The surface this binder covers is built mostly from loops, with acidic side chains along one stretch and exposed aromatic rings and a methionine offering nonpolar footholds. It belongs to a cyclic-phosphate processing Receiver domain-containing protein from Planctomycetota.

Target sequence: MTSTIVILDDELDRLEAMNAVLSEELSQYKIAMFKNAPDIIAWLQDSISSAALISLDHDLFPQSEAEPDPGTGRDVADFIATQSPVCHVIIHTTNSIAAPGMEMVLNDAGWTNSRVMPFNDLEWVTTWWIREVIDHLK

Starting binder, a 69-residue miniprotein: QLTLKKLKPGQKLTVKQFFQLVDEVIYKYSFPSEESKGLPLSVRKRIRSEIREKQKKAIEPLLAQLEPQ

A model of the two together, with the target as the first chain:
Amino acid sequence: MTSTIVILDDELDRLEAMNAVLSEELSQYKIAMFKNAPDIIAWLQDSISSAALISLDHDLFPQSEAEPDPGTGRDVADFIATQSPVCHVIIHTTNSIAAPGMEMVLNDAGWTNSRVMPFNDLEWVTTWWIREVIDHLK
Amino acid sequence: QLTLKKLKPGQKLTVKQFFQLVDEVIYKYSFPSEESKGLPLSVRKRIRSEIREKQKKAIEPLLAQLEPQ
């Protein structure tokens, strides 16, 4: 397997919706899903060359009070910016304060990127998000 | 520059205009990410849900004004 769609989001209902639409429309791709910055960064350190597209939320909640700080999507964008560009990055966040910073570090490092704003429950996944994924797959 | 204040009843929105207004709604009803970090997780989740409900109520009329795609 040579091409993976990589997703950072801590919300199970979003991940389930993303998995469903990707499995239906883009079944040829592997899907890698992560709920915290350390886990996705560890995967990217080993496997970034196989990424066909990366989609990042910014604000992450721990899965329980016992879990360590999950970090943020900015931590992941900072890591990505240290690597040679290989694919497009979607920033799928409502955090209008953080998104410009993520865009800036990615732009400065030569990574193409775009913004999808989650809204209206999960409709954004099967409408705007999947379209943006399809339009920018390598 | 189209804003929520300037929007006329029945005005049709392009996709670009729609997302400009959605961004304004999201900015108006922002989750206090840093300010809430000292709160229990369940409280943070409840605040996020309440904000999303306010956003949804503000966005639904905008969807009704979006040009057919």

Every structure and binding effect here is computed by a predictive model, not measured. Each variant is compared with the parent sequence, meaning the best design up to that point.

## Variant 1

Does the L41R, K45V variant bind more tightly or more loosely than the parent sequence? Far more loosely, by prediction. In the binder's third helix, Leu41 lies against target Phe61, Pro62, Ser64 and Glu65, and Lys45 against Phe61. The variant cannot be placed reliably, so poorer coverage of this loop is only an inference.

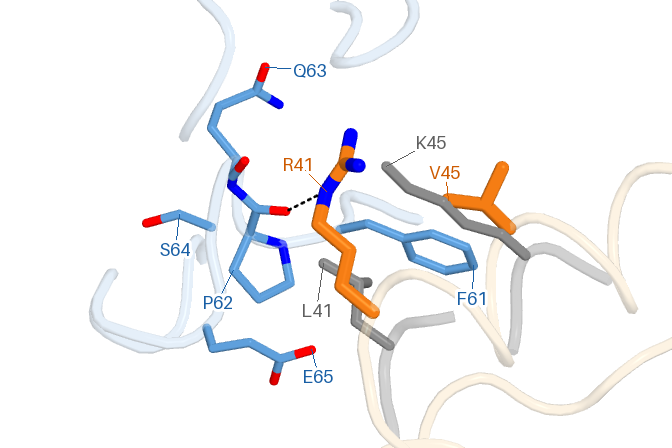
L41R and K45V, old side chains gray and new ones orange, beside target Phe61 to Glu65 in blue. In every panel, a dashed line is a polar contact in that particular model; some don't hold up in repeat predictions, and the text doesn't count them.

## Variant 2

Are L41F, R52T, K56H and L63I bad news? Yes, predicted binding suffers badly. These third-helix substitutions remove the positive charges that pair binder Arg52 with target Glu11 and binder Lys56 with target Asp121. That may matter, but no trustworthy complex emerges and no substitution is isolated.

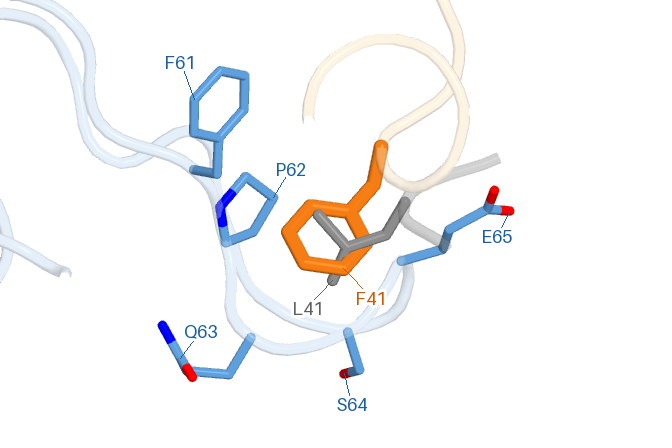
L41F beside target Phe61 to Glu65.

## Variant 3

What is the impact of F19L with R52L? Strongly negative, the prediction suggests. Binder Phe19, in the first helix, normally meets target Met117, Phe119 and Trp128. Leucine offers less surface there and, at binder position 52, no charge for target Glu11. Either could explain why the variant finds no convincing placement.

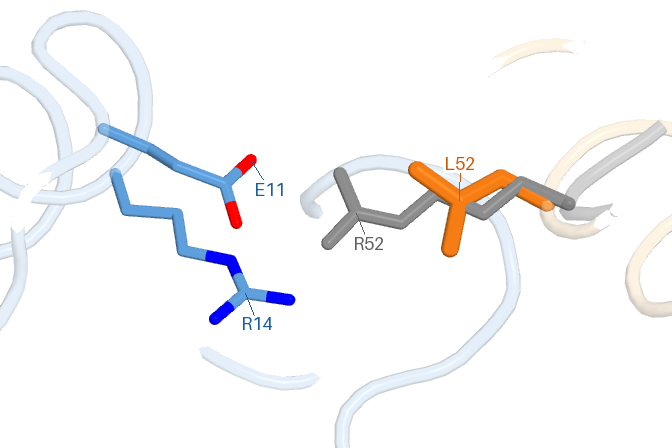
R52L near target Glu11 and Arg14, with the variant laid onto the earlier design's pose.

## Variant 4

With F18M, D23N, S33L and E60V, does the binder hold on any differently? Yes, it is predicted to hold on better. Binder residue 18 moves from target Phe119 to Trp128, and binder Asn23 keeps the hydrogen bond to target Ser96. In the second helix, Leu33 rests against target Asp59 where serine hydrogen-bonded, while binder residue 60 still only grazes target Asn120.

Binder Tyr27 and Leu63 gain contact with target Ser96 and Phe119, respectively. Broader packing may explain the gain, though no single substitution can claim it. All four enter the parent sequence.

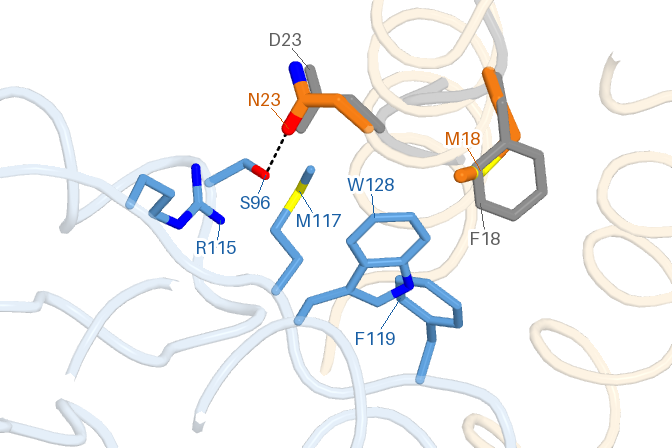
D23N and F18M among target Ser96, Met117, Phe119 and Trp128.

## Variant 5

With F19Y, is binding tightened or loosened? Loosened, as modelled. Binder Tyr19 still meets target Met117 and Trp128 but leaves Phe119. The added hydroxyl may be a poor match for this nonpolar patch.

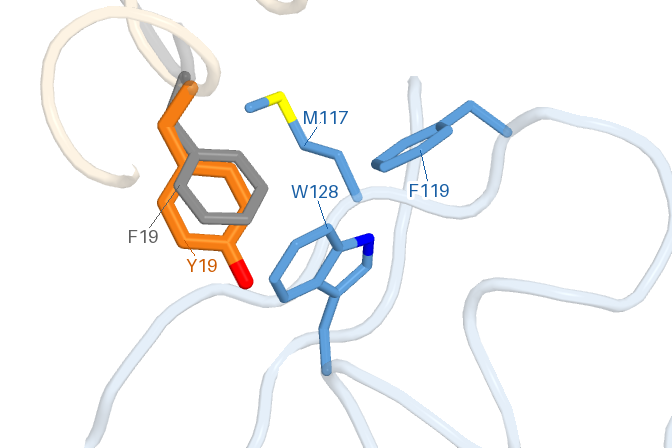
F19Y beside target Met117, Phe119 and Trp128.

## Variant 6

Is F19Y with L63H favourable or unfavourable? Very unfavourable for predicted binding. Binder Tyr19 now only skims target Arg115, Met117 and Trp128. Binder His63 keeps target Phe119 but loses Asn120, and binder Val22 slips off Phe119. The histidine seems to compound the tyrosine's cost.

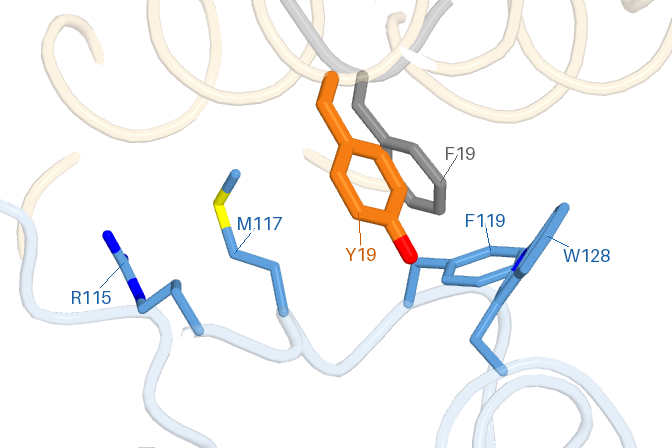
F19Y near target Arg115, Met117, Phe119 and Trp128.

## Variant 7

Does F19M bind more tightly or more loosely than the parent sequence? More loosely, by prediction. Binder Met19 retains target Phe119 but gives up Met117 and Trp128. Being nonpolar is apparently not enough, and phenylalanine's flat ring probably fits better.

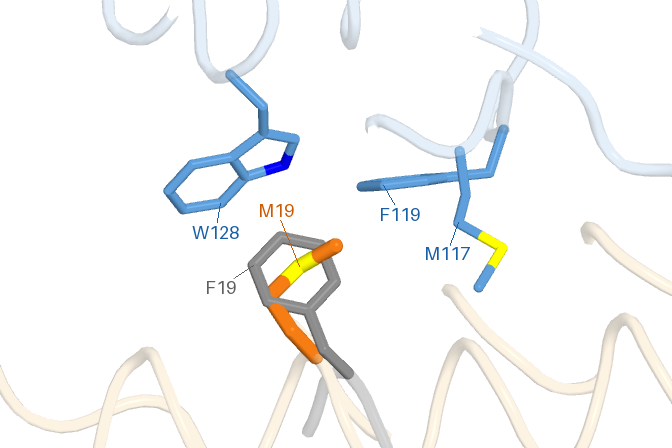
F19M beside target Met117, Phe119 and Trp128.

## Variant 8

Do V15I, N23D, R52K and E67K spell trouble? Yes, predicted binding suffers. Yet binder Ile15 settles against target Trp128, binder Asp23 adds a salt bridge to target Arg115, and binder Lys52 keeps the one to target Glu11. Binder residue 67 has no lasting partner either way. These contacts do not explain the decline.

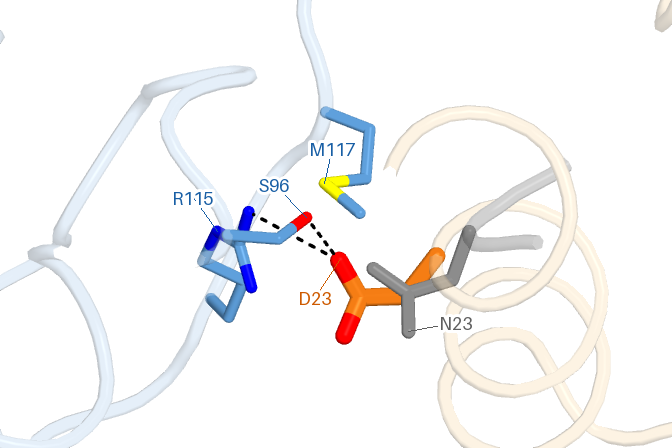
N23D beside target Ser96, Arg115 and Met117.

## Variant 9

How does I26N affect binding? Negligibly, the prediction suggests. In the first helix, polar Asn26 keeps target Thr94 but loses Met117, and binder contacts with target Phe119 and Phe61 thin out. A new hydrogen bond from binder Asn23 to target Arg115, plus binder Tyr27 meeting target Ile97, may compensate. The parent sequence keeps Ile26.

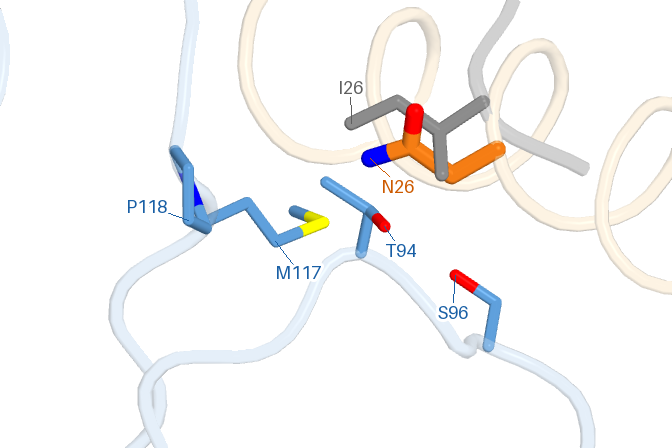
I26N near target Thr94, Ser96, Met117 and Pro118.

## Variant 10

Does V15E change the binder's hold? Yes, the modelled hold improves. Val15, in the first helix, merely brushes target Trp128, whereas glutamate forms a salt bridge with target Arg131. A longer, acidic side chain apparently puts an underused position to work. V15E joins the parent sequence.

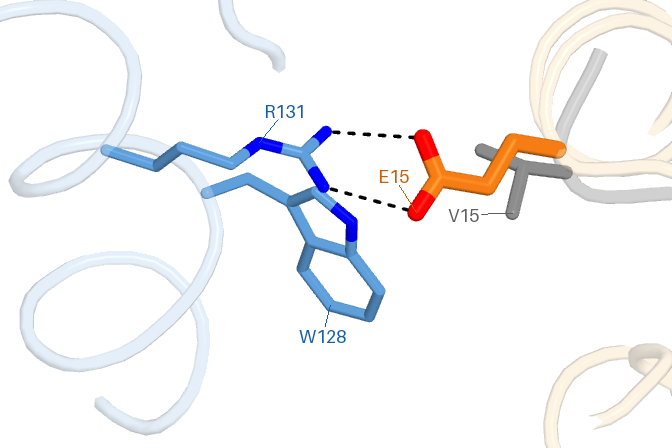
V15E beside target Trp128 and Arg131.

## Variant 11

Do N23Y and R48V tighten or loosen binding? They loosen it greatly, as computed. Binder Tyr23 lies against target Arg115 and Met117 but forfeits the Ser96 hydrogen bond. In the third helix, Val48 still touches target Phe61 but cannot replace arginine's salt bridges to target Asp10 and Glu11. Either polar loss could be responsible.

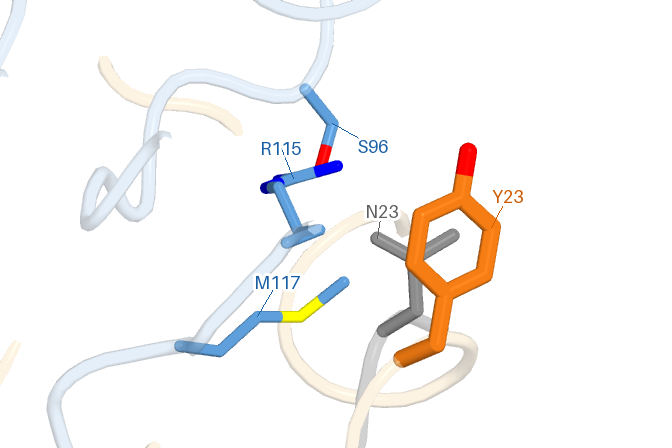
N23Y beside target Ser96, Arg115 and Met117.

## Variant 12

Are R48H and L63E favourable or unfavourable? Strongly unfavourable, by prediction. Binder Glu63 gains a hydrogen bond to target Asn120 and closer contact with Phe119, but binder His48 retains only target Phe61. Short and mostly neutral, histidine loses the salt bridges to target Asp10 and Glu11, the likelier cause.

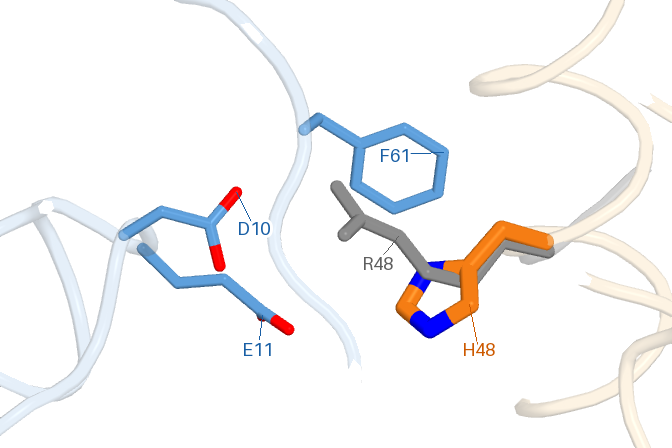
R48H near target Asp10, Glu11 and Phe61.

## Variant 13

Does N23D alone make binding tighter or looser? Neither; predicted binding is about the same. Binder Asp23 keeps the contacts with target Ser96 and Met117 and adds a salt bridge to Arg115, perhaps offset by the cost of shedding water. This hints that other substitutions caused variant 8's decline. The parent sequence keeps Asn23.

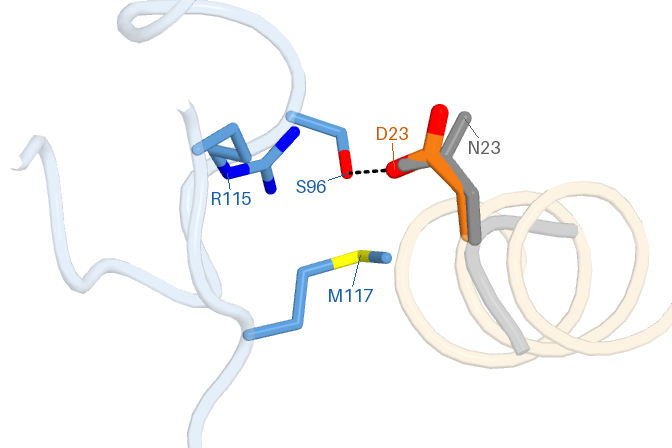
N23D with target Ser96, Arg115 and Met117.

## Variant 14

Is combining V22L, L33F, L41K and R48H bad news? Yes, modelled binding suffers severely. Binder Phe33 spreads across target His58, Asp59, Phe61 and Thr72. However, binder Leu22 loses target Met117, binder Lys41 trades target Phe61 for hydrogen bonds to the loop's backbone, and binder His48 again makes no salt bridges. The blame cannot be apportioned.

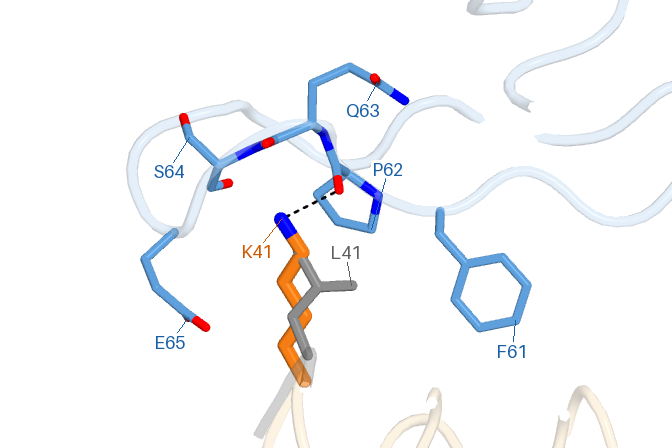
L41K beside target Phe61 to Glu65.

## Variant 15

What effect do F19A and R52A have? A strongly negative one on predicted binding. Alanines remove the binder's ring from target Met117 and Trp128 and its positive charge from target Glu11. No dependable complex remains, and either loss could contribute.

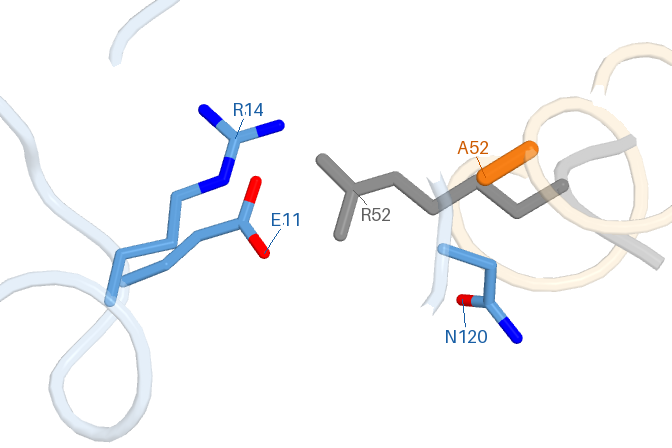
R52A near target Glu11, Arg14 and Asn120.

## Variant 16

With K37Y and R48K, does the binder hold on differently? Yes, it is predicted to lose much of its hold. In the second helix, Tyr37 trades lysine's salt bridge with target Asp69 for a hydrogen bond to target Asp59. Binder Lys48 keeps target Glu11 and Phe61 but loses Asp10. Arginine's broad tip may span the acids better, though that substitution is not isolated and first-helix contacts also fall away.

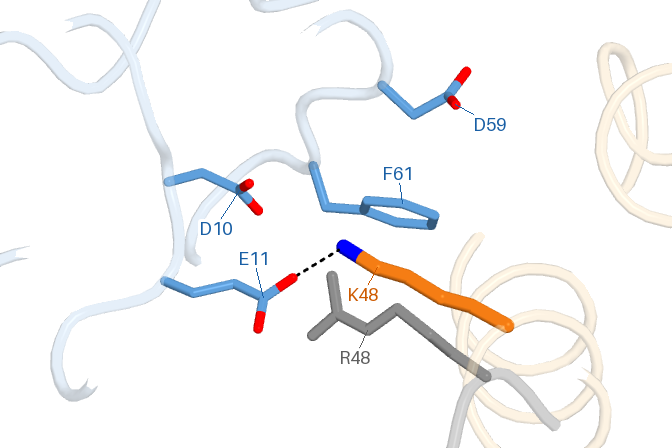
R48K among target Asp10, Glu11, Asp59 and Phe61.

## Variant 17

With M18F and I26F, is binding tightened or loosened? Tightened, as modelled. Binder residue 18 returns from target Trp128 to Phe119, binder Phe26 covers target Thr94 and Met117 as isoleucine did, and binder Asn23 gains a hydrogen bond to target Arg115. The rings may fill this surface better, but their contributions cannot be separated. Both enter the parent sequence.

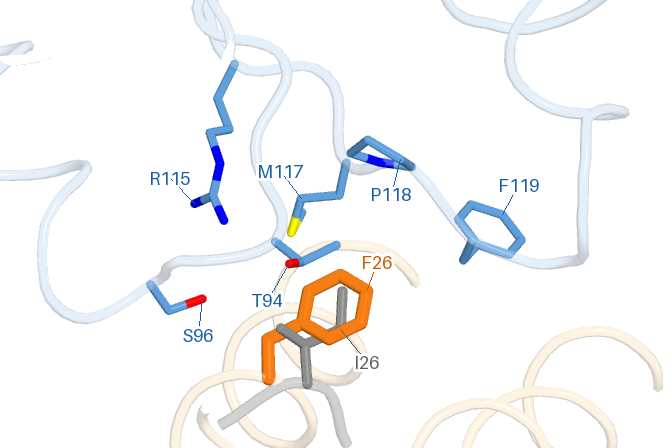
I26F among target Thr94, Ser96, Met117 and Phe119.

## Variant 18

Is P40A favourable or unfavourable? Neither; the prediction looks neutral. This binder loop position only grazes target Glu65 with either side chain, so little seems to depend on it. The parent sequence keeps Pro40.

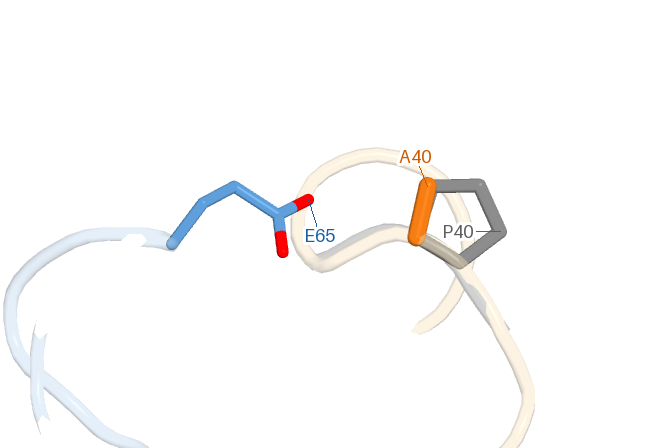
P40A near target Glu65.

## Variant 19

Does the L33V, R44K variant bind more tightly or more loosely? More loosely, by prediction. Binder Lys44 preserves arginine's contact with target Phe61, but the shorter binder Val33 no longer reaches target Asp59, and binder Lys37 loses its salt bridge to target Asp69. A less secure second helix is a plausible cause, and neither substitution is kept.

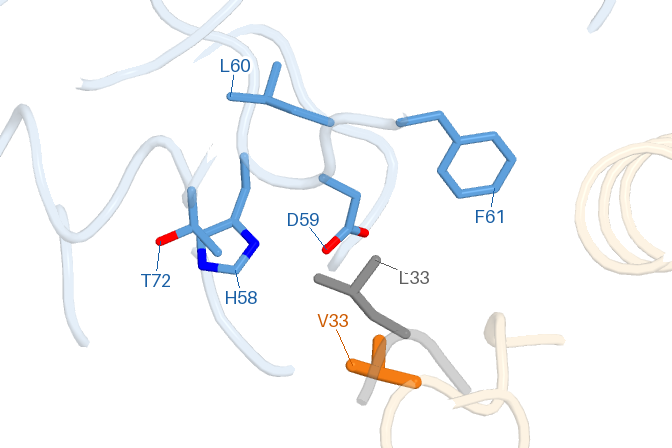
L33V near target His58, Asp59, Phe61 and Thr72.

## What the target wants

The best design is variant 17, which is predicted to bind far better than the start, with a confidently modelled interface. It carries V15E, D23N, I26F, S33L and E60V, with position 18 back at its original phenylalanine.

Final sequence: QLTLKKLKPGQKLTEKQFFQLVNEVFYKYSFPLEESKGLPLSVRKRIRSEIREKQKKAIVPLLAQLEPQ

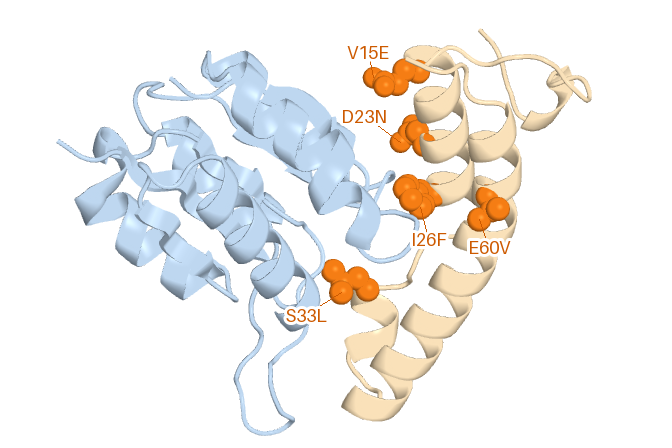
The final complex, target pale blue and binder pale orange, with side chains that differ from the start as orange spheres.

Over target Met117, Phe119 and Trp128, the predictions favour a first helix with phenylalanine at position 19, supported by the pair Phe18 and Phe26. Alongside, they favour glutamate at 15 for target Arg131, and asparagine or aspartate at 23 for target Ser96.

For the target's acids, the favoured binder offers Arg48 to Asp10 and Glu11, Arg52 to Glu11, Lys37 to Asp69 and Lys56 to Asp121. Its Leu33 and Leu41 lie along the target loop bearing Asp59 and Phe61. The evidence for these positions comes from combined substitutions, so it is less direct.

The predictions argue against tyrosine or methionine at binder position 19, and against giving up salt bridges to the target's acids for contacts elsewhere. Every variant that replaces binder Arg48 or Leu41, or removes the charge at 52, is predicted to bind far worse.